# Editing an antibody Fv against a Streptomyces protein

The target is a Gfo/Idh/MocA-like oxidoreductase N-terminal domain-containing protein from Streptomyces.

Target sequence: MTGNPNAPLRVALVGYGLAGSVFHAPLIAATEGLTLDTVVTSNEERRAQARAEFPGVRFAASPDELWPRADELDLIVIASPTRPTSDSRRPPSRPVCR

Starting heavy (HC) and light (LC) variable domains, each numbered sequentially: VH: EVQLVESGGGLIQPGGSLRLSCAASGFTKRVGIMSWVRQAPGKGLEWVSVIINETITGYADSVKGRFTISRDNSKNTLYLQMSSLRAEDTAVYYCARVKMLAFDYWGQGTMVTVSS VL: DIQMTQSPFTLSASVGDRVTITCRASQSVGFSLNWYQQKPGKAPKLLIYAASHLHSGVPSRFSGSESGTDFTLTISSLQPEDFATYYCQQADLLGFTFGQGTKVEIK

The predicted pose of the binder on its target:
């Protein structure tokens, strides 16, 4: 017996800067079959913004807080706030939601 | 216990078509995101395709336009429709569940041989 | 696209040895780097996800770490069942890349 196969997949978005708040979060929310479940940011202004834009969204201060909740999540989206560098964790130019 | 069982492999000539199936069982929640990963004999692992839901899919460049991933959630079954097969598609094909960007459950694989 | 370079390709070791396998990414992949073990004729199995987190049921002798774009899988004291091939893997939303693999053999 399996769960509801039509329930939206729960997405954790890592980062809520320009790329996260303007591009990734709206795309996730607009995509059929996905729901923005969690925003990973420790910044209180960004949390307040995300809460206003996506009522009911949950938060984590860092990616390490996601792993205990892995059973509650289906997908991670990593939003890069700046141009790529050797240490950047920016998503590739071909992300799922783009 | 969670199980993923692939089937549908076999011997096919270049240019032919084949459909692989993966039956999922034992999940207490929905199966979620599924993927195909292949391994040519004596070689490493190569990602082939992922299905997030019935409308969002991804493919490796090497198979784009030739392979189609799909699923039937009422049967908990994942499919890979392969066409225009080439010798370099010869491999064991695994289905795997994707959770948080990792392949946490794998089937035992089904062998596809593309040979004249 | 991100390229994953594993080293060494082959490693000979004895039971009890400390084994270290390295995976280098062409650019930063952070916590999306995973490690798998595969024995001949068997499917791979997940060992470590998010660079350093042990998957359920994986013995504590396995550990993962990262430094910049270098990722390390360590087996603190090699056991007979650990002779296998190990793969690193990175992922973004629609793309997954495996390293070429490291075969750990009996010395």
């Amino acid at each position: 017996m399996t769960g509801n196969p039509n329930a939206p997949l729960r997405v954790a978005l890592v980062g809520y800067g320009l790329a996260g708040s303007v591009f990734h979060a709206p795309l996730i929310a607009a995509t059929e079959g996905l729901t923005l479940d969690t925003v990973v940011t420790s910044n209180e202004e960004r949390r307040a913004q995300a809460r206003a834009e996506f009522p009911g969204v949950r938060f984590a201060a860092s990616p390490d807080e996601l792993w205990p909740r892995a059973d509650e999540l289906d997908l991670i989206v990593i939003a890069s706030p700046t141009r790529p560098t050797s240490d950047s964790r920016r998503p590739p130019s071909r992300p799922v939601c783009r | 216990e969670v199980q993923l069982v692939e089937s549908g492999g076999g011997l096919i000539q270049p240019g032919g078509s084949l459909r692989l199936s993966c039956a999922a069982s034992g999940f207490t929640k929905r199966v979620g995101i599924m993927s195909w990963v292949r391994q040519a004999p004596g070689k490493g692992l190569e990602w082939v395709s992922v299905i997030i839901n019935e409308t969002i899919t991804g493919y490796a460049d090497s198979v784009k336009g030739r392979f189609t991933i799909s699923r039937d959630n009422s049967k908990n079954t994942l499919y890979l429709q392969m066409s225009s097969l080439r010798a370099e598609d010869t491999a064991v094909y695994y289905c795997a569940r994707v959770k948080m960007l990792a392949f946490d459950y794998w089937g035992q694989g089904t062998m596809v041989t593309v040979s004249s | 696209d991100i390229q994953m370079t594993q080293s060494p390709f082959t490693l000979s070791a004895s039971v009890g040895d400390r084994v270290t396998i390295t995976c280098r990414a062409s650019q930063s992949v952070g916590f999306s780097l995973n490690w798998y073990q595969q024995k001949p004729g068997k499917a791979p199995k997940l060992l470590i996800y998010a660079a350093s987190h042990l998957h359920s049921g994986v013995p504590s002798r396995f550990s993962g770490s990262e430094s910049g774009t270098d990722f390390t899988l360590t087996i603190s004291s090699l056991q007979p069942e650990d002779f296998a091939t190990y793969y690193c893997q990175q992922a973004d939303l629609l793309g997954f890349t495996f390293g070429q693999g490291t075969k750990v053999e009996i010395k």

All structures and outcomes here come from computation, not from experiment.

## Design 1. LC position 53

Changing H to L at LC position 53 seems unfavorable to predicted binding. The histidine rests against target W67, whereas the leucine variant cannot be placed reliably. Hydrophobicity alone apparently does not suit this site.

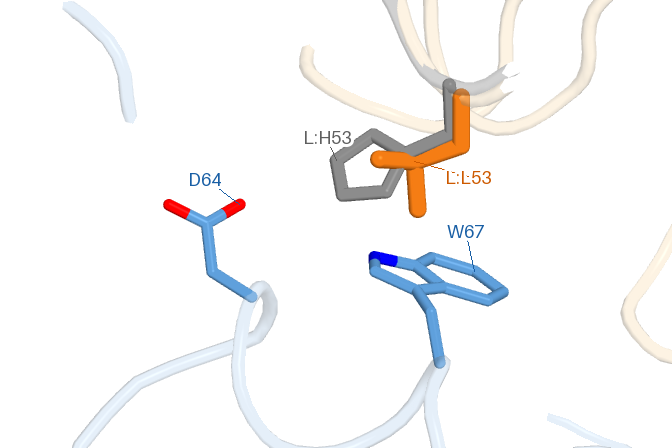
LC H to L at position 53 near target D64 and W67, with the old side chain gray, the new one orange and target residues blue. Only one of the repeated predictions is pictured each time, with dashes for its possible hydrogen bonds; only those that persist from model to model count as bonds in the text.

## Design 2. HC position 30 and LC position 94

The variant with R to G at HC position 30 and L to F at LC position 94 is predicted to underperform the current lead, still the starting design. The arginine hydrogen-bonds to the backbone of target A7 and P8 and pairs with D74, while the leucine touches target P95 and V96. Glycine offers no side chain, but without a dependable model neither edit can be singled out.

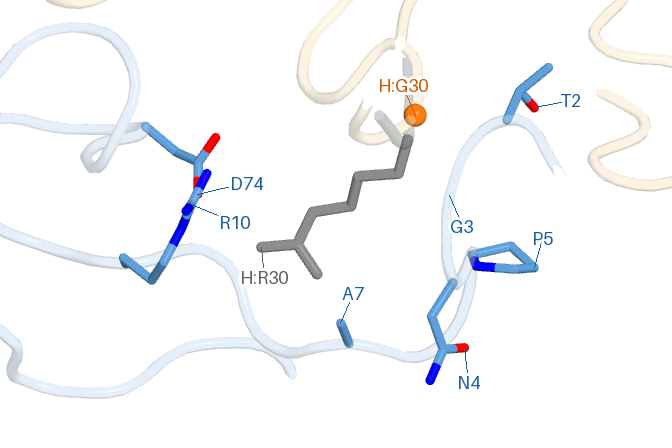
HC R to G at position 30, near target A7, R10 and D74.

## Design 3. LC positions 30 and 94

With G to D at LC position 30 and L to Y at LC position 94, the binder is expected to bind worse. The glycine only grazes target R89, and the new contacts are uncertain. Tyrosine may fit poorly against target P95 and V96, though aspartate could equally be responsible.

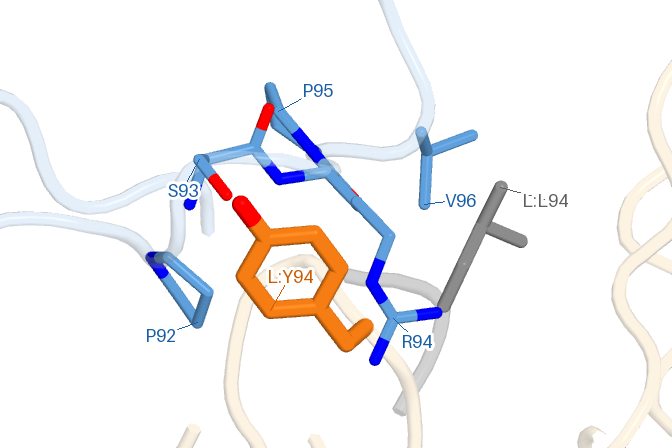
LC L to Y at position 94, overlaid on the earlier pose near target P95 and V96.

## Design 4. HC position 30

The predicted outcome of R to K at HC position 30 is a loss of binding. No reliable pose emerges. Since lysine keeps the charge, arginine's shape or its hydrogen bonding around target A7 probably matters more than attraction to D74.

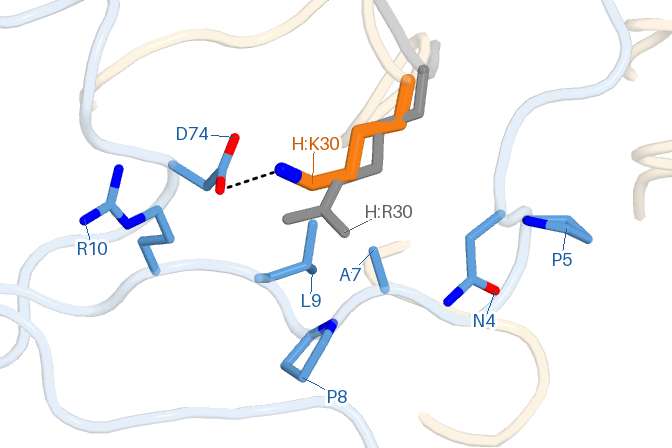
HC R to K at position 30, near target A7, P8 and D74.

## Design 5. HC position 101 and LC position 94

As a result of L to R at HC position 101 and L to W at LC position 94, predicted affinity is lost. HC L101 brushes target L75 and I76, nonpolar neighbors that may disfavor a charge. The variant's placement is unresolved, however, and tryptophan's bulk may also contribute.

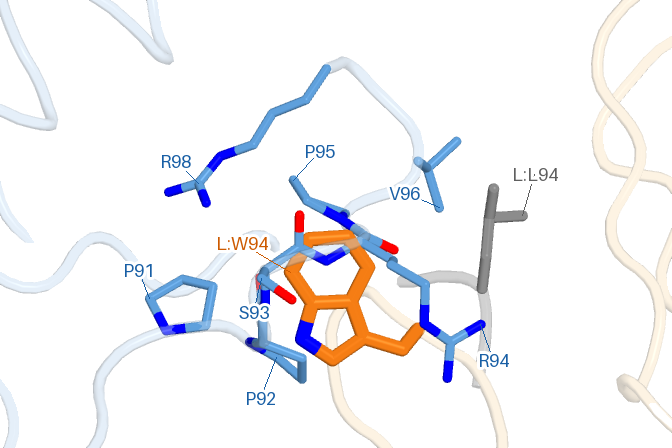
LC L to W at position 94, overlaid on the earlier pose near target P95 and V96.

## Design 6. HC position 52

Changing I to W at HC position 52 weakens modelled binding. Isoleucine scarcely reaches target L9 and L34, yet the larger residue yields no trustworthy complex. A light contact need not mean there is room for an indole ring.

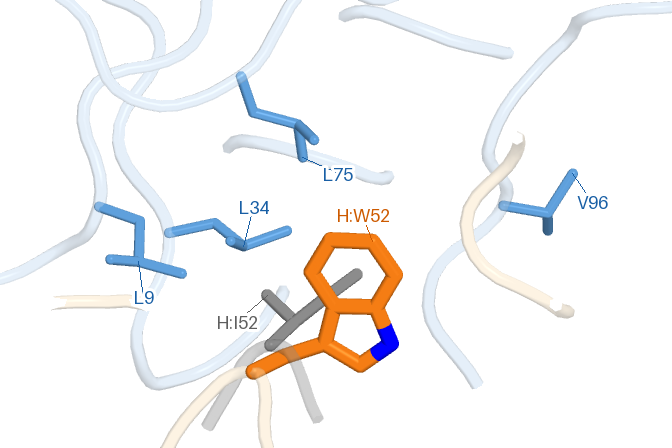
HC I to W at position 52, near target L9, L34 and L75.

## Design 7. HC position 33 and LC position 94

Together, I to Y at HC position 33 and L to Q at LC position 94 appear unfavorable to predicted binding. The isoleucine sits against target L9 and L75. Both edits bring polar groups into nonpolar contacts, a plausible cost, although the new arrangement is uncertain.

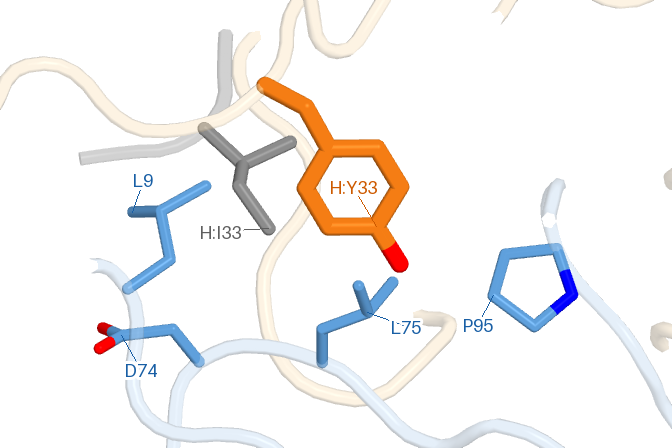
HC I to Y at position 33, near target L9 and L75.

## Design 8. LC position 53

The variant with H to Q at LC position 53 outperforms the current lead in predicted binding and is carried forward. Glutamine keeps the contact with target W67, while HC M100 loses its own. The contacts do not explain the gain, but comparison with leucine suggests that a neutral polar side chain suits this position.

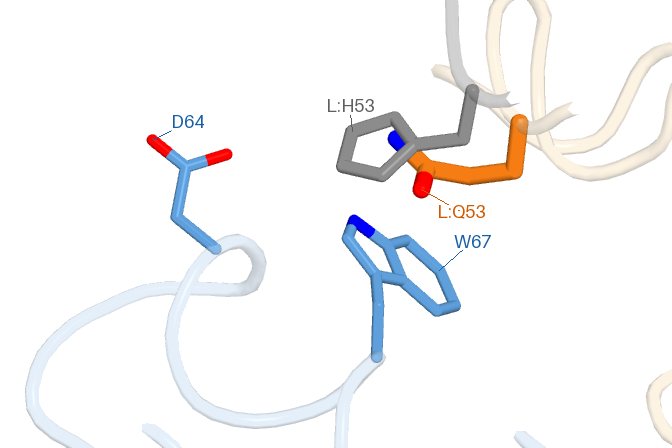
LC H to Q at position 53, near target D64 and W67.

## Design 9. LC positions 31 and 50

With F to W at LC position 31 and A to F at LC position 50, the binder is expected to bind far worse. LC F31 nestles among target P63, W67, I76 and I78, and LC A50 also meets W67. Enlarging both may overcrowd this patch, though no reliable structure confirms it.

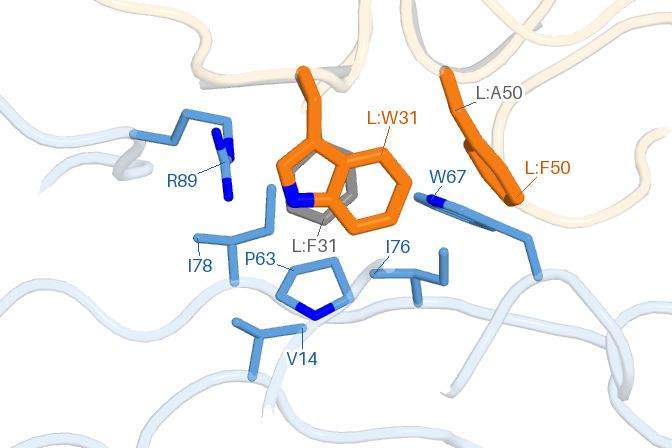
LC F to W at position 31 and A to F at position 50, overlaid on the earlier pose near target W67, I76 and I78.

## Design 10. HC positions 30 and 31

The outcome of R to H at HC position 30 and V to Q at HC position 31 is no real change in predicted binding, so neither is kept. Histidine gives up the links to target D74 and P8, retains those to A7 and L9, and adds P5. HC position 31 makes little contact either way. The salt bridge therefore looks dispensable.

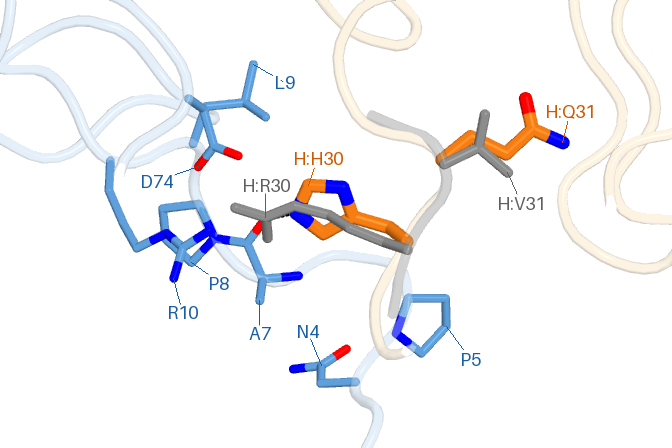
HC R to H at position 30 and V to Q at position 31, near target P5, A7 and D74.

## Design 11. HC position 53 and LC position 93

After N to S at HC position 53 and L to F at LC position 93, predicted affinity is neither gained nor lost, and the current lead stays. Serine drops a hydrogen bond to the backbone of target E32. Phenylalanine keeps target L75 and adds S93, R94 and P95, so the effects may cancel.

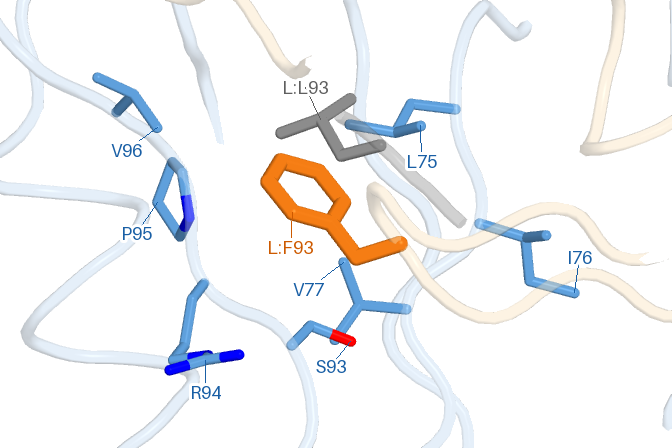
LC L to F at position 93, near target L75, S93, R94 and P95.

## Design 12. HC position 29

Changing K to I at HC position 29 weakens computed binding. Lysine skims target T2, G3 and D71, while isoleucine holds no lasting contact. The cost may be indirect: the binder shifts, and HC R30 loses its hold on target A7 and P8.

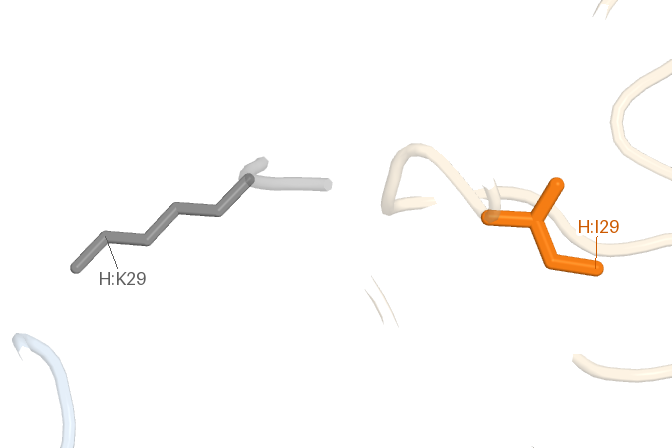
HC K to I at position 29, with the old binder overlaid on the new pose.

## Design 13. HC positions 53 and 100

Combining N to T at HC position 53 with M to L at HC position 100 seems favorable to predicted binding, and both join the current lead. As the pose shifts, threonine trades the hydrogen bond to target E32 for packing against G33. Leucine preserves methionine's contacts with target L73, L75 and I76 and its backbone bond to D74, adding packing against A70 and D74. Its branched shape may fit better, but neither edit is tested alone.

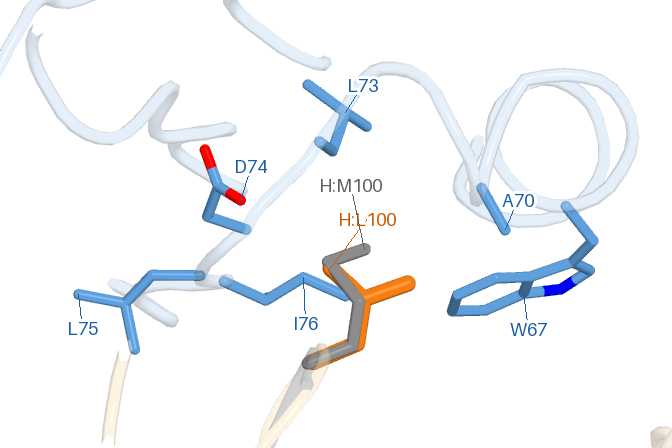
HC M to L at position 100, near target A70 and L73 through I76.

## Design 14. LC position 53

The variant with Q to D at LC position 53 falls far below the current lead in predicted binding. Glutamine's contact with target W67 gives way to a negative charge near target D64, making repulsion a likely cause. LC F31 also separates from target W67 and I76.

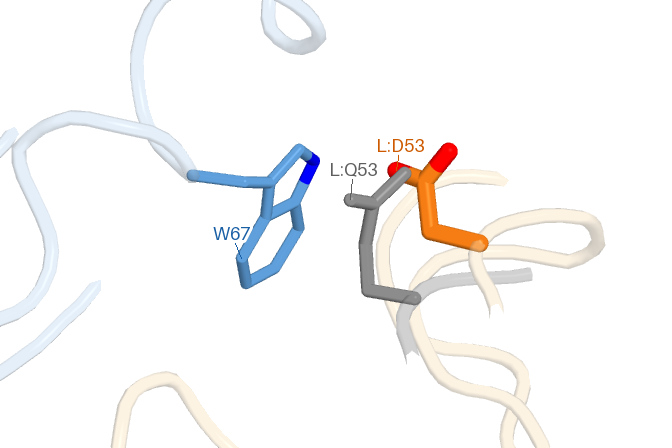
LC Q to D at position 53, near target W67.

## Design 15. HC position 52

With I to R at HC position 52, the binder is expected to bind much worse. Like isoleucine, arginine only grazes target L9 and L75, but the binder moves and HC L100 stops packing against target D74. Taken with tryptophan's result, this suggests that large side chains fit poorly here.

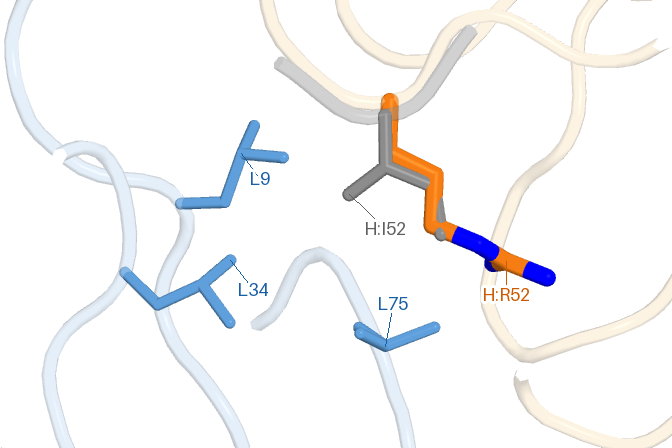
HC I to R at position 52, near target L9, L34 and L75.

## Design 16. HC positions 30 and 99

The predicted outcome of R to Y at HC position 30 and K to D at HC position 99 is a large loss of binding. Both original residues form salt bridges with target D74, and the lysine also hydrogen-bonds to the backbone of target L73. Aspartate may repel D74, but the pose is uncertain and the edits cannot be separated.

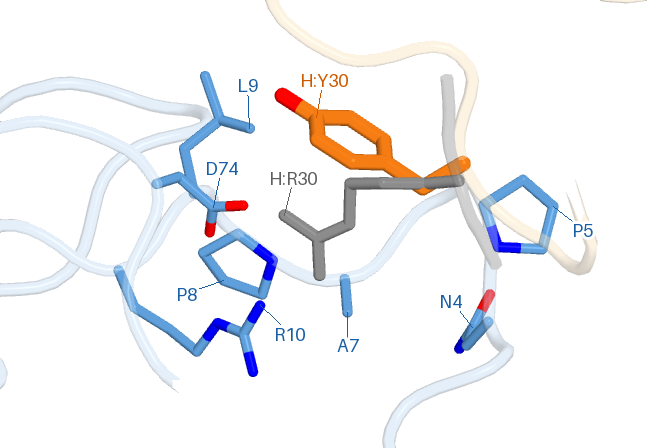
HC R to Y at position 30, overlaid on the earlier pose near target A7 and D74.

## Design 17. HC position 101 and LC position 92

As a result of L to N at HC position 101 and D to L at LC position 92, predicted affinity rises greatly, and both are kept. In a shifted pose, asparagine maintains packing against target I76 and adds a hydrogen bond to its backbone. The new LC leucine reaches target I78, where aspartate had no stable partner. Either edit, or both, could supply the gain.

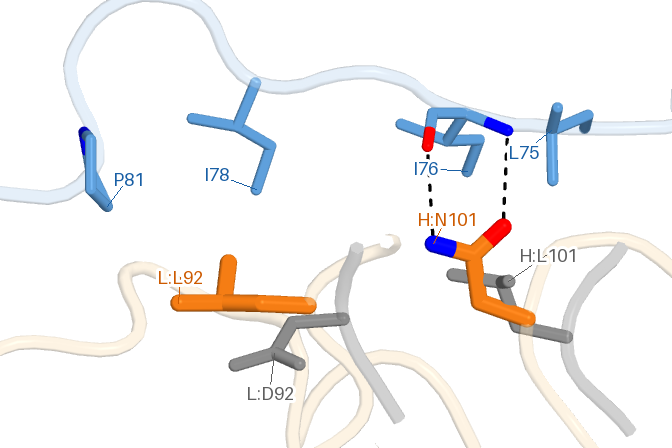
HC L to N at position 101 and LC D to L at position 92, near target I76 and I78.

## The final design

Design 17 is the best overall, with far better predicted binding than the start. It carries HC T53, L100 and N101, together with LC Q53 and L92.

Final sequence: VH: EVQLVESGGGLIQPGGSLRLSCAASGFTKRVGIMSWVRQAPGKGLEWVSVIITETITGYADSVKGRFTISRDNSKNTLYLQMSSLRAEDTAVYYCARVKLNAFDYWGQGTMVTVSS VL: DIQMTQSPFTLSASVGDRVTITCRASQSVGFSLNWYQQKPGKAPKLLIYAASQLHSGVPSRFSGSESGTDFTLTISSLQPEDFATYYCQQALLLGFTFGQGTKVEIK

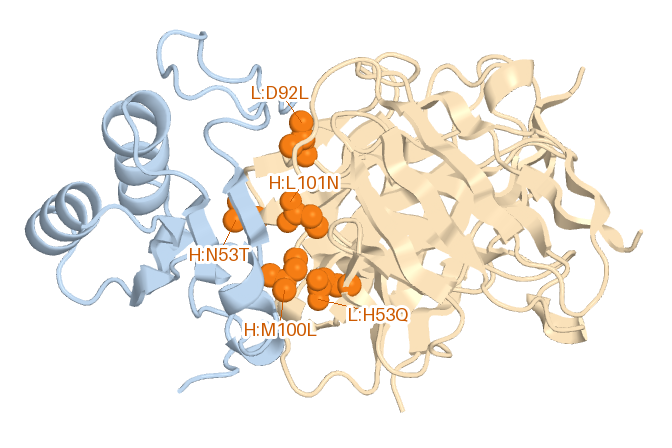
The final complex, with the target pale blue, the binder pale orange and side chains that differ from the start as orange spheres.

## What this target wants

The predictions favor nonpolar packing combined with hydrogen bonds to the backbone along target L73 to I78. HC K99 supplies a positive charge for target D74, HC L100 a branched hydrophobe, and HC N101 a small amide beside target I76. Aliphatic HC I33 and LC L93 cover target L75, while LC L92 covers I78. At the edge, LC S28 and G30 bond to the backbone around target P81, and LC E66 pairs with target R83.

Around target W67, the models favor aromatic LC F31 and Y49, small LC A50 and neutral polar LC Q53.

They disfavor leucine or aspartate at LC position 53, large residues at HC position 52, isoleucine at HC position 29 and lysine at HC position 30. Enlarging LC F31 and A50, replacing LC L94 and reversing the charge of HC K99 also look unpromising, although that evidence comes only from paired edits.